Editing a nanobody against cysteine dioxygenase

A loop tryptophan, a few residues beyond a histidine-aspartate-histidine stretch, was the most distinctive residue of this site on cysteine dioxygenase from a Nitrospinota bacterium. The binder was a nanobody, numbered sequentially along its chain rather than by an antibody scheme. All structures and outcomes here were computed, and nothing was measured at the bench.

Target sequence: MYKKMDQFIKEVEILVKKAQDEFELTAKIAAFMNPILKNPFLLTKEQLLVKKNGFTLNRVHIATDESFSIGVGIWDVGQTTPIHDHGTWGVIGIYRGMEKEESFSNIGTRENGSMVKINPIGNRLAKPGDTFVCCTKDKDLHRVSCASDKPVIGIHVYGGDLAKIPRFKYDETSGEVTSFDTGWDFAKTFYKKQVY

Starting nanobody: QVQLQESGGGLVQAGGSLRLSCAASGSTVSKYSNTWYRQAPGKQREWVATMRGNGRLFYASSVEGRFTLSRDNAKNTVYLQMNSLKPEDTAVYYCNLVAPSRFYWGQGTQVTVSS

This is the structural model for those sequences.
């Protein structure tokens, strides 16, 4: 019998309530995520819909006390995010396809606080079944793209309700910093196709 | 257990200044993101300003140049200095902390800017 999303949600609730250390918390979430990535019935048809333009982050769960949130991230072929931050920790599990993640450091403010210098610090190619911490309180700046000839689908767990966290995107050339205004996507108003 | 307490609100004339404080207990403000939101009567809550744990500052366009975030680590407190206040700044101001386990919210402090 496959582990269901509802079971994983309850496991994360317990882990978050007991958490004293972010590193331990995110490592445990990643470990508990591995079994659900093997479940071919994990996601609903609605959770697999993509919006017409840009990557999709469909809501799965927001904890009642807003301690964490879970979404389904879908990048269609050719899609990439801007360089952006999260303001919280995050754990990713790859369900289908392949993901390229480029990580960056923010090494300072230029003149006016709205521009920064960012440096690449690494990249990762992730495949189905892989789990990893994408973001910590100290390092949460990255760019994500689809690296397969089919859409990449990831299960994303974040501290807090990600839609309520002010997030920012960074222009690689100019260092300009602007709002990264991404709410949760829902099936109700999207121009859609089902992937997989 | 993390608790946040806002203070420093009040009535001020347009063009005046106020400094809001957000004092935290049970967690360290310098490690996490601290955010100010505001909500005017009949309107949705809007983002005002954010300080990341590493000290990086971000402001909504409507307040940039007029509002300044700072923190005092010894007092475990984040401050919002509000200058050149306008009647449009009238709202309840809320402090928020994004910690490893969840969001924490204060109860809010009223700012009223008279014309």
């Amino acid at each position: 019998m496959y582990k269901k999303m509802d079971q994983f949600i309850k496991e994360v609730e317990i882990l978050v309530k007991k958490a004293q250390d972010e590193f331990e918390l995110t490592a445990k979430i990643a470990a508990f995520m591995n079994p659900i990535l093997k479940n071919p019935f994990l996601l609903t048809k609605e959770q697999l819909l993509v919006k017409k333009n840009g990557f999709t982050l469909n809501r799965v769960h927001i904890a009642t006390d807003e301690s964490f949130s879970i979404g389904v991230g879908i990048w269609d072929v050719g899609q990439t995010t801007p360089i952006h931050d999260h303001g919280t920790w995050g754990v990713i599990g790859i369900y289908r396809g392949m993901e390229k993640e480029e990580s960056f450091s923010n090494i300072g403010t230029r003149e006016n606080g709205s521009m920064v210098k960012i440096n690449p610090i690494g990249n990762r190619l992730a495949k189905p079944g892989d789990t990893f911490v994408c973001c910590t309180k100290d390092k949460d700046l990255h760019r994500v793209s689809c690296a397969s000839d089919k859409p990449v689908i990831g299960i994303h767990v974040y501290g807090g309700d990600l839609a309520k966290i002010p997030r920012f995107k960074y222009d690689e050339t100019s260092g300009e910093v602007t709002s990264f205004d991404t709410g949760w996507d829902f099936a109700k108003t999207f121009y859609k196709k089902q992937v997989y | 257990q993390v608790q946040l307490q806002e203070s420093g609100g009040g009535l001020v004339q347009a063009g005046g200044s106020l400094r809001l404080s957000c004092a935290a207990s049970g967690s360290t403000v310098s490690k996490y993101s601290n955010t100010w939101y505001r909500q005017a009567p009949g309107k949705q809550r809007e983002w005002v300003a954010t300080m990341r744990g590493n000290g990086r500052l971000f402001y909504a366009s409507s307040v940039e140049g007029r509002f300044t975030l700072s923190r005092d680590n010894a007092k475990n407190t984040v401050y919002l200095q509000m200058n050149s206040l306008k009647p449009e700044d009238t709202a309840v101001y809320y402090c928020n902390l994004v910690a490893p386990s969840r969001f924490y919210w204060g109860q809010g402090t009223q700012v009223t800017v008279s014309s």

Each design was made from the best one so far, called the parent, and compared with it. Every edited position belongs to the binder.

1. Arg56Met, in CDR2, was favored by the calculation. The starting nanobody had no reliable placement, whereas Met56 settled against target Arg110 and Val116. Removing a positive charge near an arginine, while offering the valine a nonpolar partner, plausibly helped. This design became the parent.

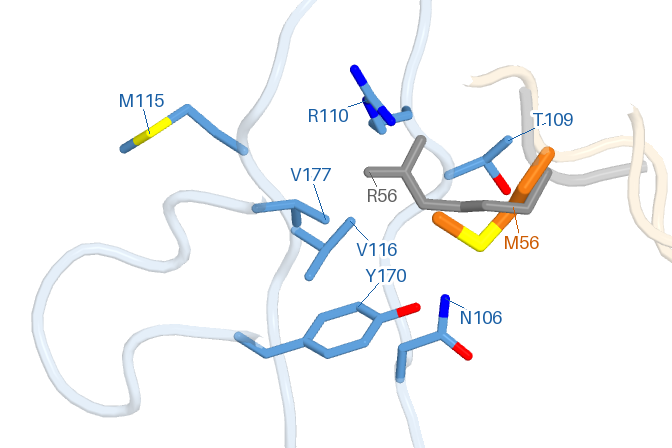
Arg56Met near target Arg110, Val116 and Tyr170, with the old side chain gray, the new one orange and target residues blue. The close-ups each come from a single predicted structure, whose polar contacts are dashed; the text counts only contacts that most of the models share.

2. With Leu57Glu and Phe58Leu in CDR2 and Pro100Trp in CDR3, the modelled interaction got far weaker. In the parent, the backbones of Leu57 and Pro100 hydrogen-bonded to target Arg110 and Trp89, respectively, and Phe58 lay against target Arg110, Phe168 and Val177. The variant could not be docked convincingly, and no single edit could be blamed.

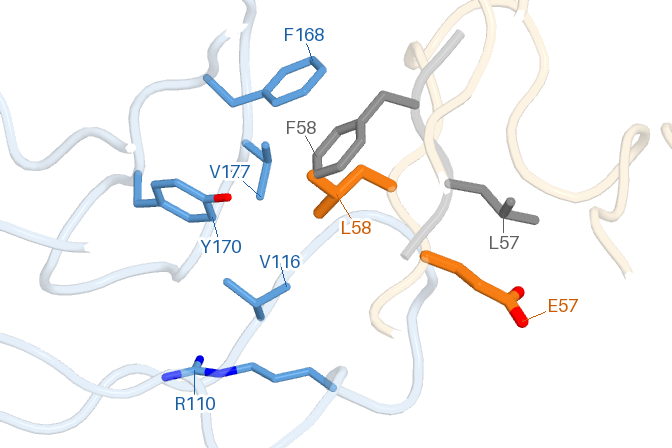
Phe58Leu and Leu57Glu beside target Arg110, Phe168 and Val177.

3. Tyr32Trp in CDR1, together with Leu57Val, was inferior by the score. Tyr32 had only grazed target Lys137, while Trp32 hydrogen-bonded to target Glu22 and spread over it, Gly87, Thr88, Trp89, Thr136 and Lys137. Position 57 lost its backbone bond to target Arg110 and merely brushed Gly113. The added contact did not translate into a better design, so the parent stayed.

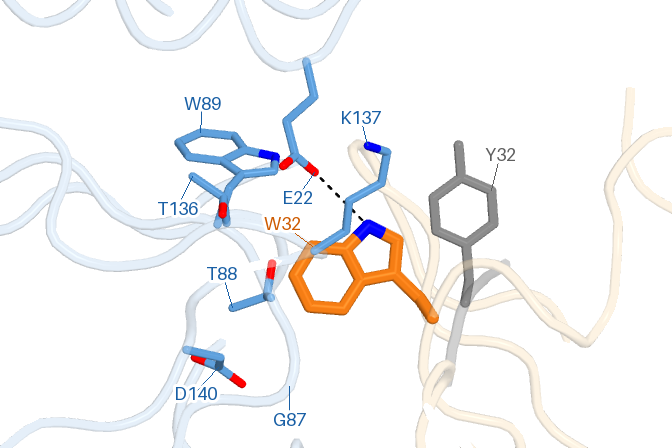
Tyr32Trp among target Glu22, Thr88, Trp89 and Lys137.

4. Ser33Asp, alone in CDR1, was strongly disfavored by the calculation. Ser33 had sat at the edge of contact with target Gly87, and with aspartate the model found no dependable binding mode. A carboxylate may have been costly so near a glycine, which offers no compensating charge.

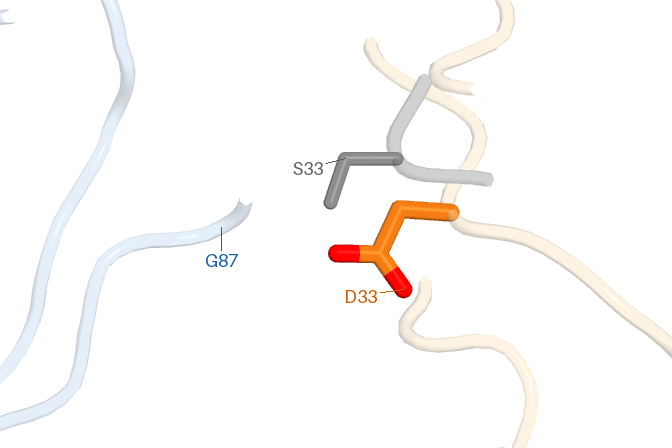
Ser33Asp next to target Gly87.

5. Arg52Asn in CDR2 and Val98Phe in CDR3 gave a design far inferior by the score. Arg52 had formed a salt bridge with target Asp85, bonded to the backbone of target Pro166 and rested on Gly87 and Phe168. Val98 had touched target Ile165. The variant's placement became uncertain. Asparagine lacks arginine's reach and charge, making it the natural suspect, though the edits were not separated.

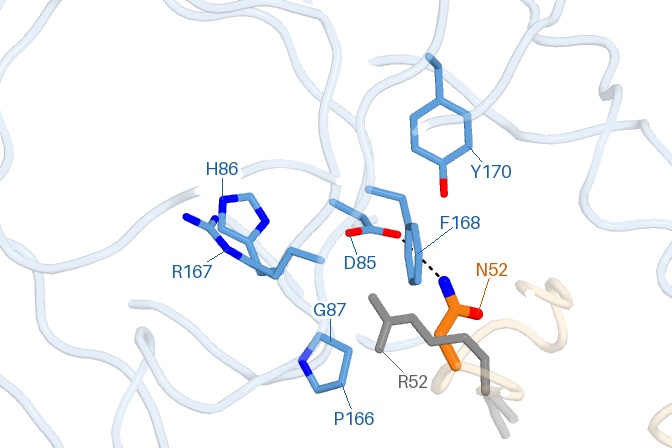
Arg52Asn with target Asp85, Gly87, Pro166 and Phe168.

6. The modelled interaction got much weaker with Phe58Trp and the CDR3 edit Phe103Leu. Phe58 had covered target Arg110, Phe168 and Val177, and Phe103 had covered target Gly160, Lys164 and Ile165. No trustworthy complex emerged. Crowding at 58 or lost aromatic surface at 103 could each have been responsible.

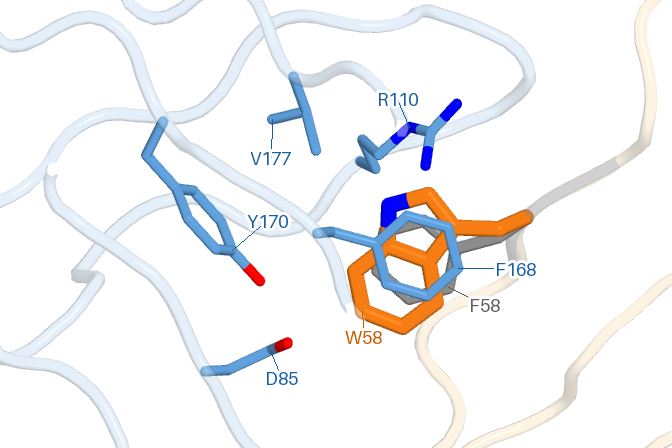
Phe58Trp, with the variant laid onto the earlier design's pose, near target Arg110, Phe168 and Val177.

7. Gly53Thr in CDR2, with Phe58Val and Val98Phe, was superior by the score. Thr53, like the glycine, made no lasting contact. Val58 kept target Phe168 and Val177 but let go of Arg110, and Phe98 still met target Ile165. Binder Thr50 and Met56 also reached target Phe168, although Pro100 lost its bond to target Trp89. All three edits were carried forward with shared credit. Since Phe98 was tolerated here, suspicion in design 5 fell more firmly on Arg52Asn.

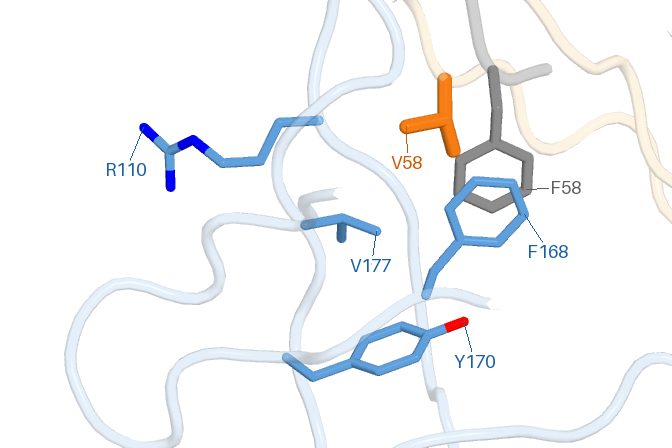
Phe58Val beside target Arg110, Phe168 and Val177.

8. Pro100Leu made the modelled interaction far stronger. Proline had lain on target Thr88, whereas leucine extended to target Gln20 and Glu22, whose side chains have nonpolar stems. Binder Ser101 gained a hydrogen bond to target Trp89, and binder Phe98 and Phe103 both reached target Gly160. Greater reach and a freer backbone probably let CDR3 seat better. The edit was kept.

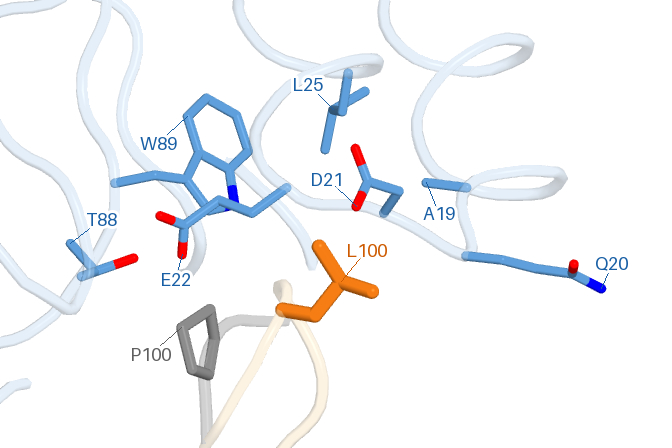
Pro100Leu with target Gln20, Glu22, Thr88 and Trp89.

9. The calculation favored the CDR2 pair Thr50Ile and Met56Leu. Ile50 added target Pro166 to threonine's contact with Phe168, while Leu56 retained only Tyr170 from methionine's target partners Val116, Phe168 and Tyr170. Hydrogen bonds appeared from binder Thr53 to the target Lys137 backbone and from the binder Leu100 backbone to target Trp89. The gain may have come from this wider resettling, and both edits entered the parent.

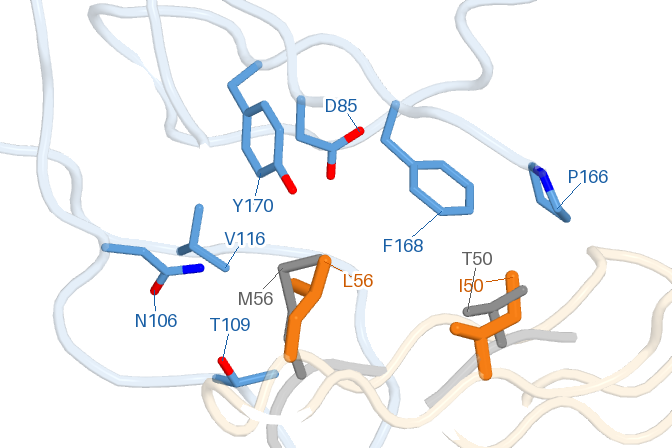
Met56Leu and Thr50Ile near target Val116, Pro166, Phe168 and Tyr170.

10. Ser33Asp with Leu57Ile was disfavored by the calculation. Asp33 skimmed target Gly87, where serine had no stable contact, and position 57 remained peripheral, moving from target Arg110 and Gly113 to Asn112, Gly113 and Ser114. The bonds to target Lys137 and Trp89 disappeared. Given design 4, aspartate was the likelier cause.

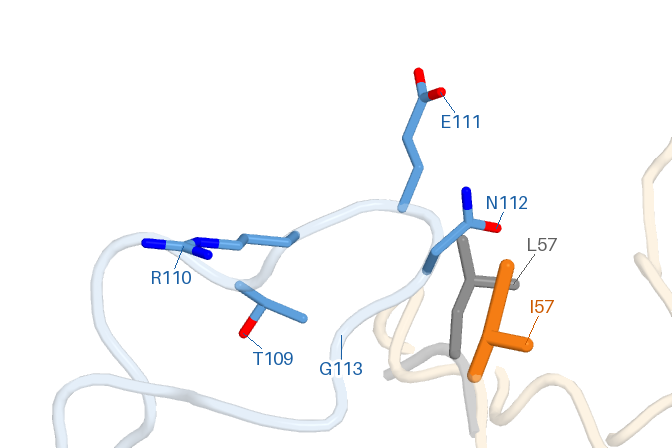
Leu57Ile along target Arg110, Asn112 and Gly113.

11. Ile50Thr, Asn54Ser and Leu57Ile, all in CDR2, left the design about level by the score. Thr50 held target Phe168 but not Pro166, Ser54 lost asparagine's faint touch on target Lys137, and Ile57 stayed marginal. Binder Phe98 gained target Gly160 and Ile165, perhaps offsetting the lost bonds to target Lys137 and Trp89. The parent was retained.

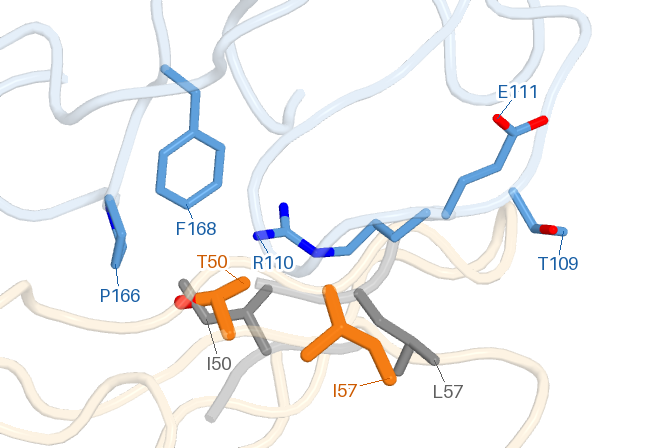
Ile50Thr and Leu57Ile with target Arg110, Pro166 and Phe168.

12. With Asn34Leu in CDR1, Ile50Thr and Leu57Ile, the modelled interaction got stronger. Neither residue at 34 engaged the target, Thr50 again gave up target Pro166 while keeping Phe168, and Ile57 just brushed target Gly113. Binder Asn54 gained a hydrogen bond to target Asn106, and binder Leu56 reached target Val116. Compared with design 11, the advantage lay in adding Leu34, keeping Asn54, or both. This became the parent.

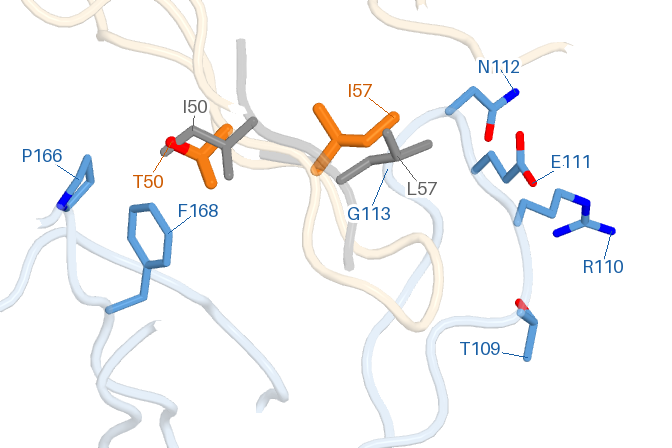
Ile50Thr and Leu57Ile with target Gly113, Pro166 and Phe168.

13. Phe98Ser by itself was far inferior by the score. The ring had lain across target Gly159 and Gly160, and serine made no persistent contact. The more distant CDR2 bonds to target Lys137 and Asn106 vanished too, despite new contacts from binder Ser101. Glycines expose flat backbone, which a ring can cover and a small polar side chain apparently could not.

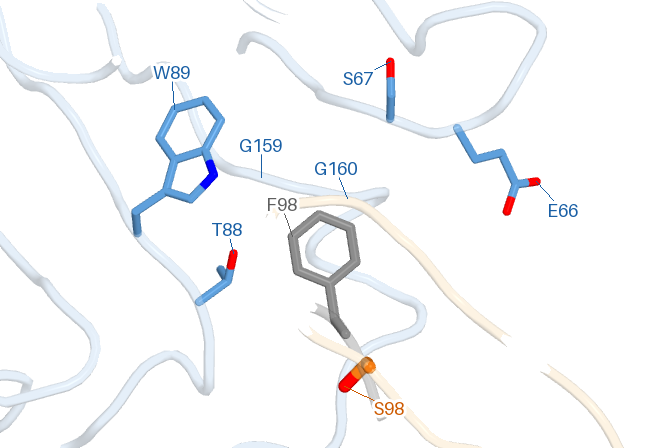
Phe98Ser beside target Trp89, Gly159 and Gly160.

14. Tyr59Asn in CDR2, combined with Phe98Ser, was heavily disfavored by the calculation. Position 59 stayed clear of the target with either residue. Ser98 again left target Gly159 and Gly160 uncovered, and binder Leu100 and Ser101 lost target Gln20 and Val16, respectively. The serine alone could have accounted for the result.

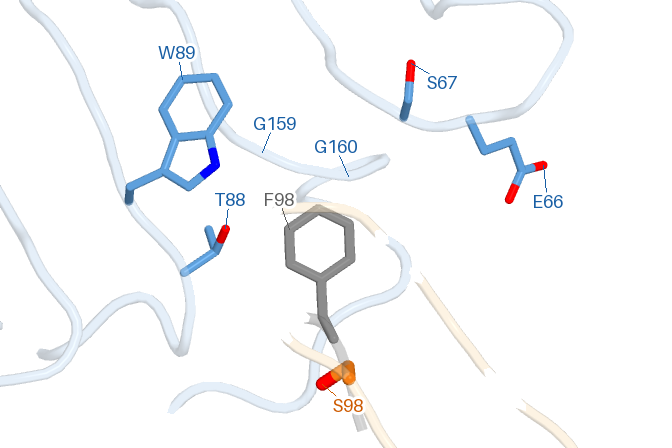
Phe98Ser near target Thr88, Gly159 and Gly160.

15. Leu56Phe and Phe98Tyr made the modelled interaction much weaker. Phe56 added target Asn106, Arg110 and Val177 to leucine's Val116 and Tyr170. Tyr98 kept both target glycines, hydrogen-bonded to their backbones and added target Thr88. However, binder Leu100 lost target Glu22 and its bond to Trp89. Either larger side chain may have nudged CDR3 out of place, so the local gains were misleading.

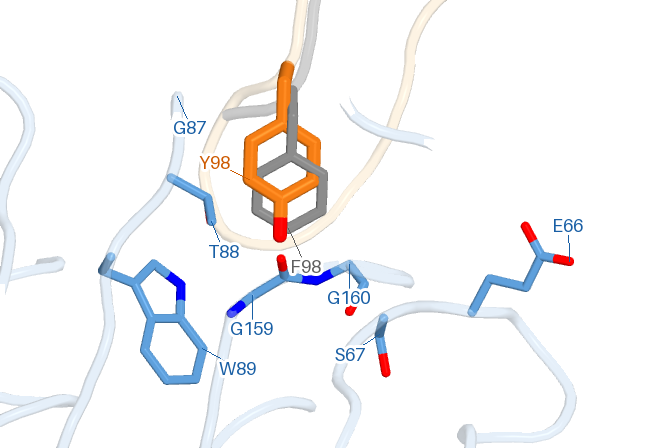
Phe98Tyr with target Thr88, Trp89, Gly159 and Gly160.

16. Asn54Leu with Leu100Gly was inferior by the score. Leu54 could not reproduce asparagine's hydrogen bond and only grazed target Asn106 and Thr109. Gly100 lost leucine's hold on target Ala19 through Glu22, along with the bond to Trp89. The nanobody shifted, taking Phe98 off the target glycines and onto Thr88 and Trp89. Both edits removed interactions, so either could have contributed.

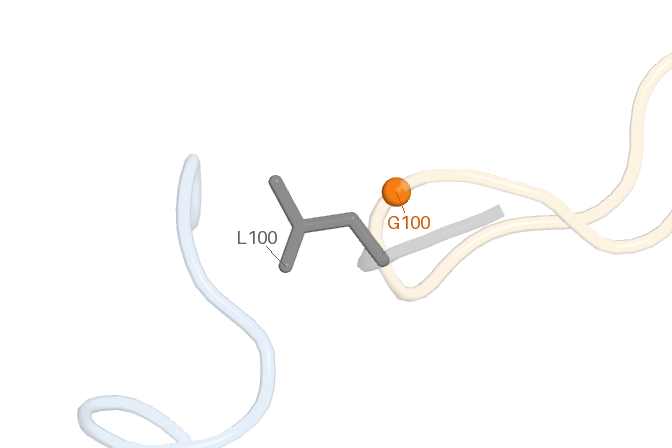
Leu100Gly, with the old binder laid onto the new pose and no target residue close enough to be drawn.

Design 12 was the overall best, far superior to the start by the score, with a confidently predicted interface. It carried Asn34Leu, Gly53Thr, Arg56Leu, Leu57Ile, Phe58Val, Val98Phe and Pro100Leu, with position 50 back at threonine.

Final nanobody: QVQLQESGGGLVQAGGSLRLSCAASGSTVSKYSLTWYRQAPGKQREWVATMRTNGLIVYASSVEGRFTLSRDNAKNTVYLQMNSLKPEDTAVYYCNLFALSRFYWGQGTQVTVSS

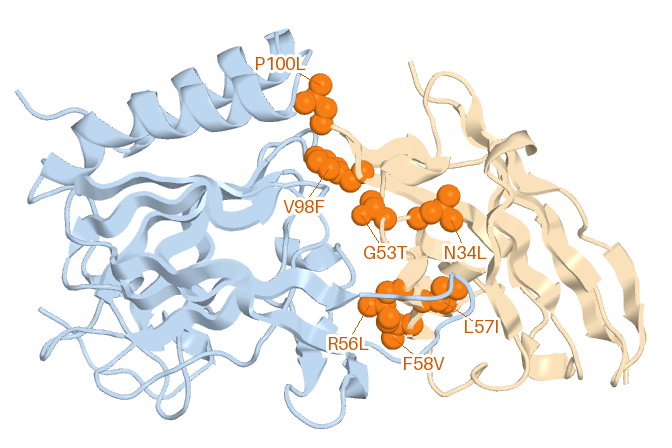
The whole final complex, with the target pale blue, the binder pale orange and side chains that differ from the start as orange spheres.

In CDR3, the predictions favored nonpolar side chains of the right size: Phe98 over target Gly159 and Gly160, Phe103 on target Gly160 and Ile165, and Leu100 along target Ala19 through Glu22 with its backbone bonded to Trp89. Single edits gave the clearest support for Phe98 and Leu100.

In CDR2, they favored keeping Arg52 for target Asp85, with polar Thr53 and Asn54 bonding to the target Lys137 backbone and Asn106. Methionine or leucine at 56 suited target Val116 and Tyr170. Binder Thr50, Arg52, Val58 and framework Trp47 surrounded target Phe168, while framework Tyr37 met target Lys164 and Pro166.

The predictions argued against aspartate at binder position 33, arginine at 56 and serine at 98. With less certainty, because those edits came in combinations, they also argued against shortening Arg52, stripping position 100 to glycine, or adding bulk at 32, 56, 58 or 98 merely to make more contact.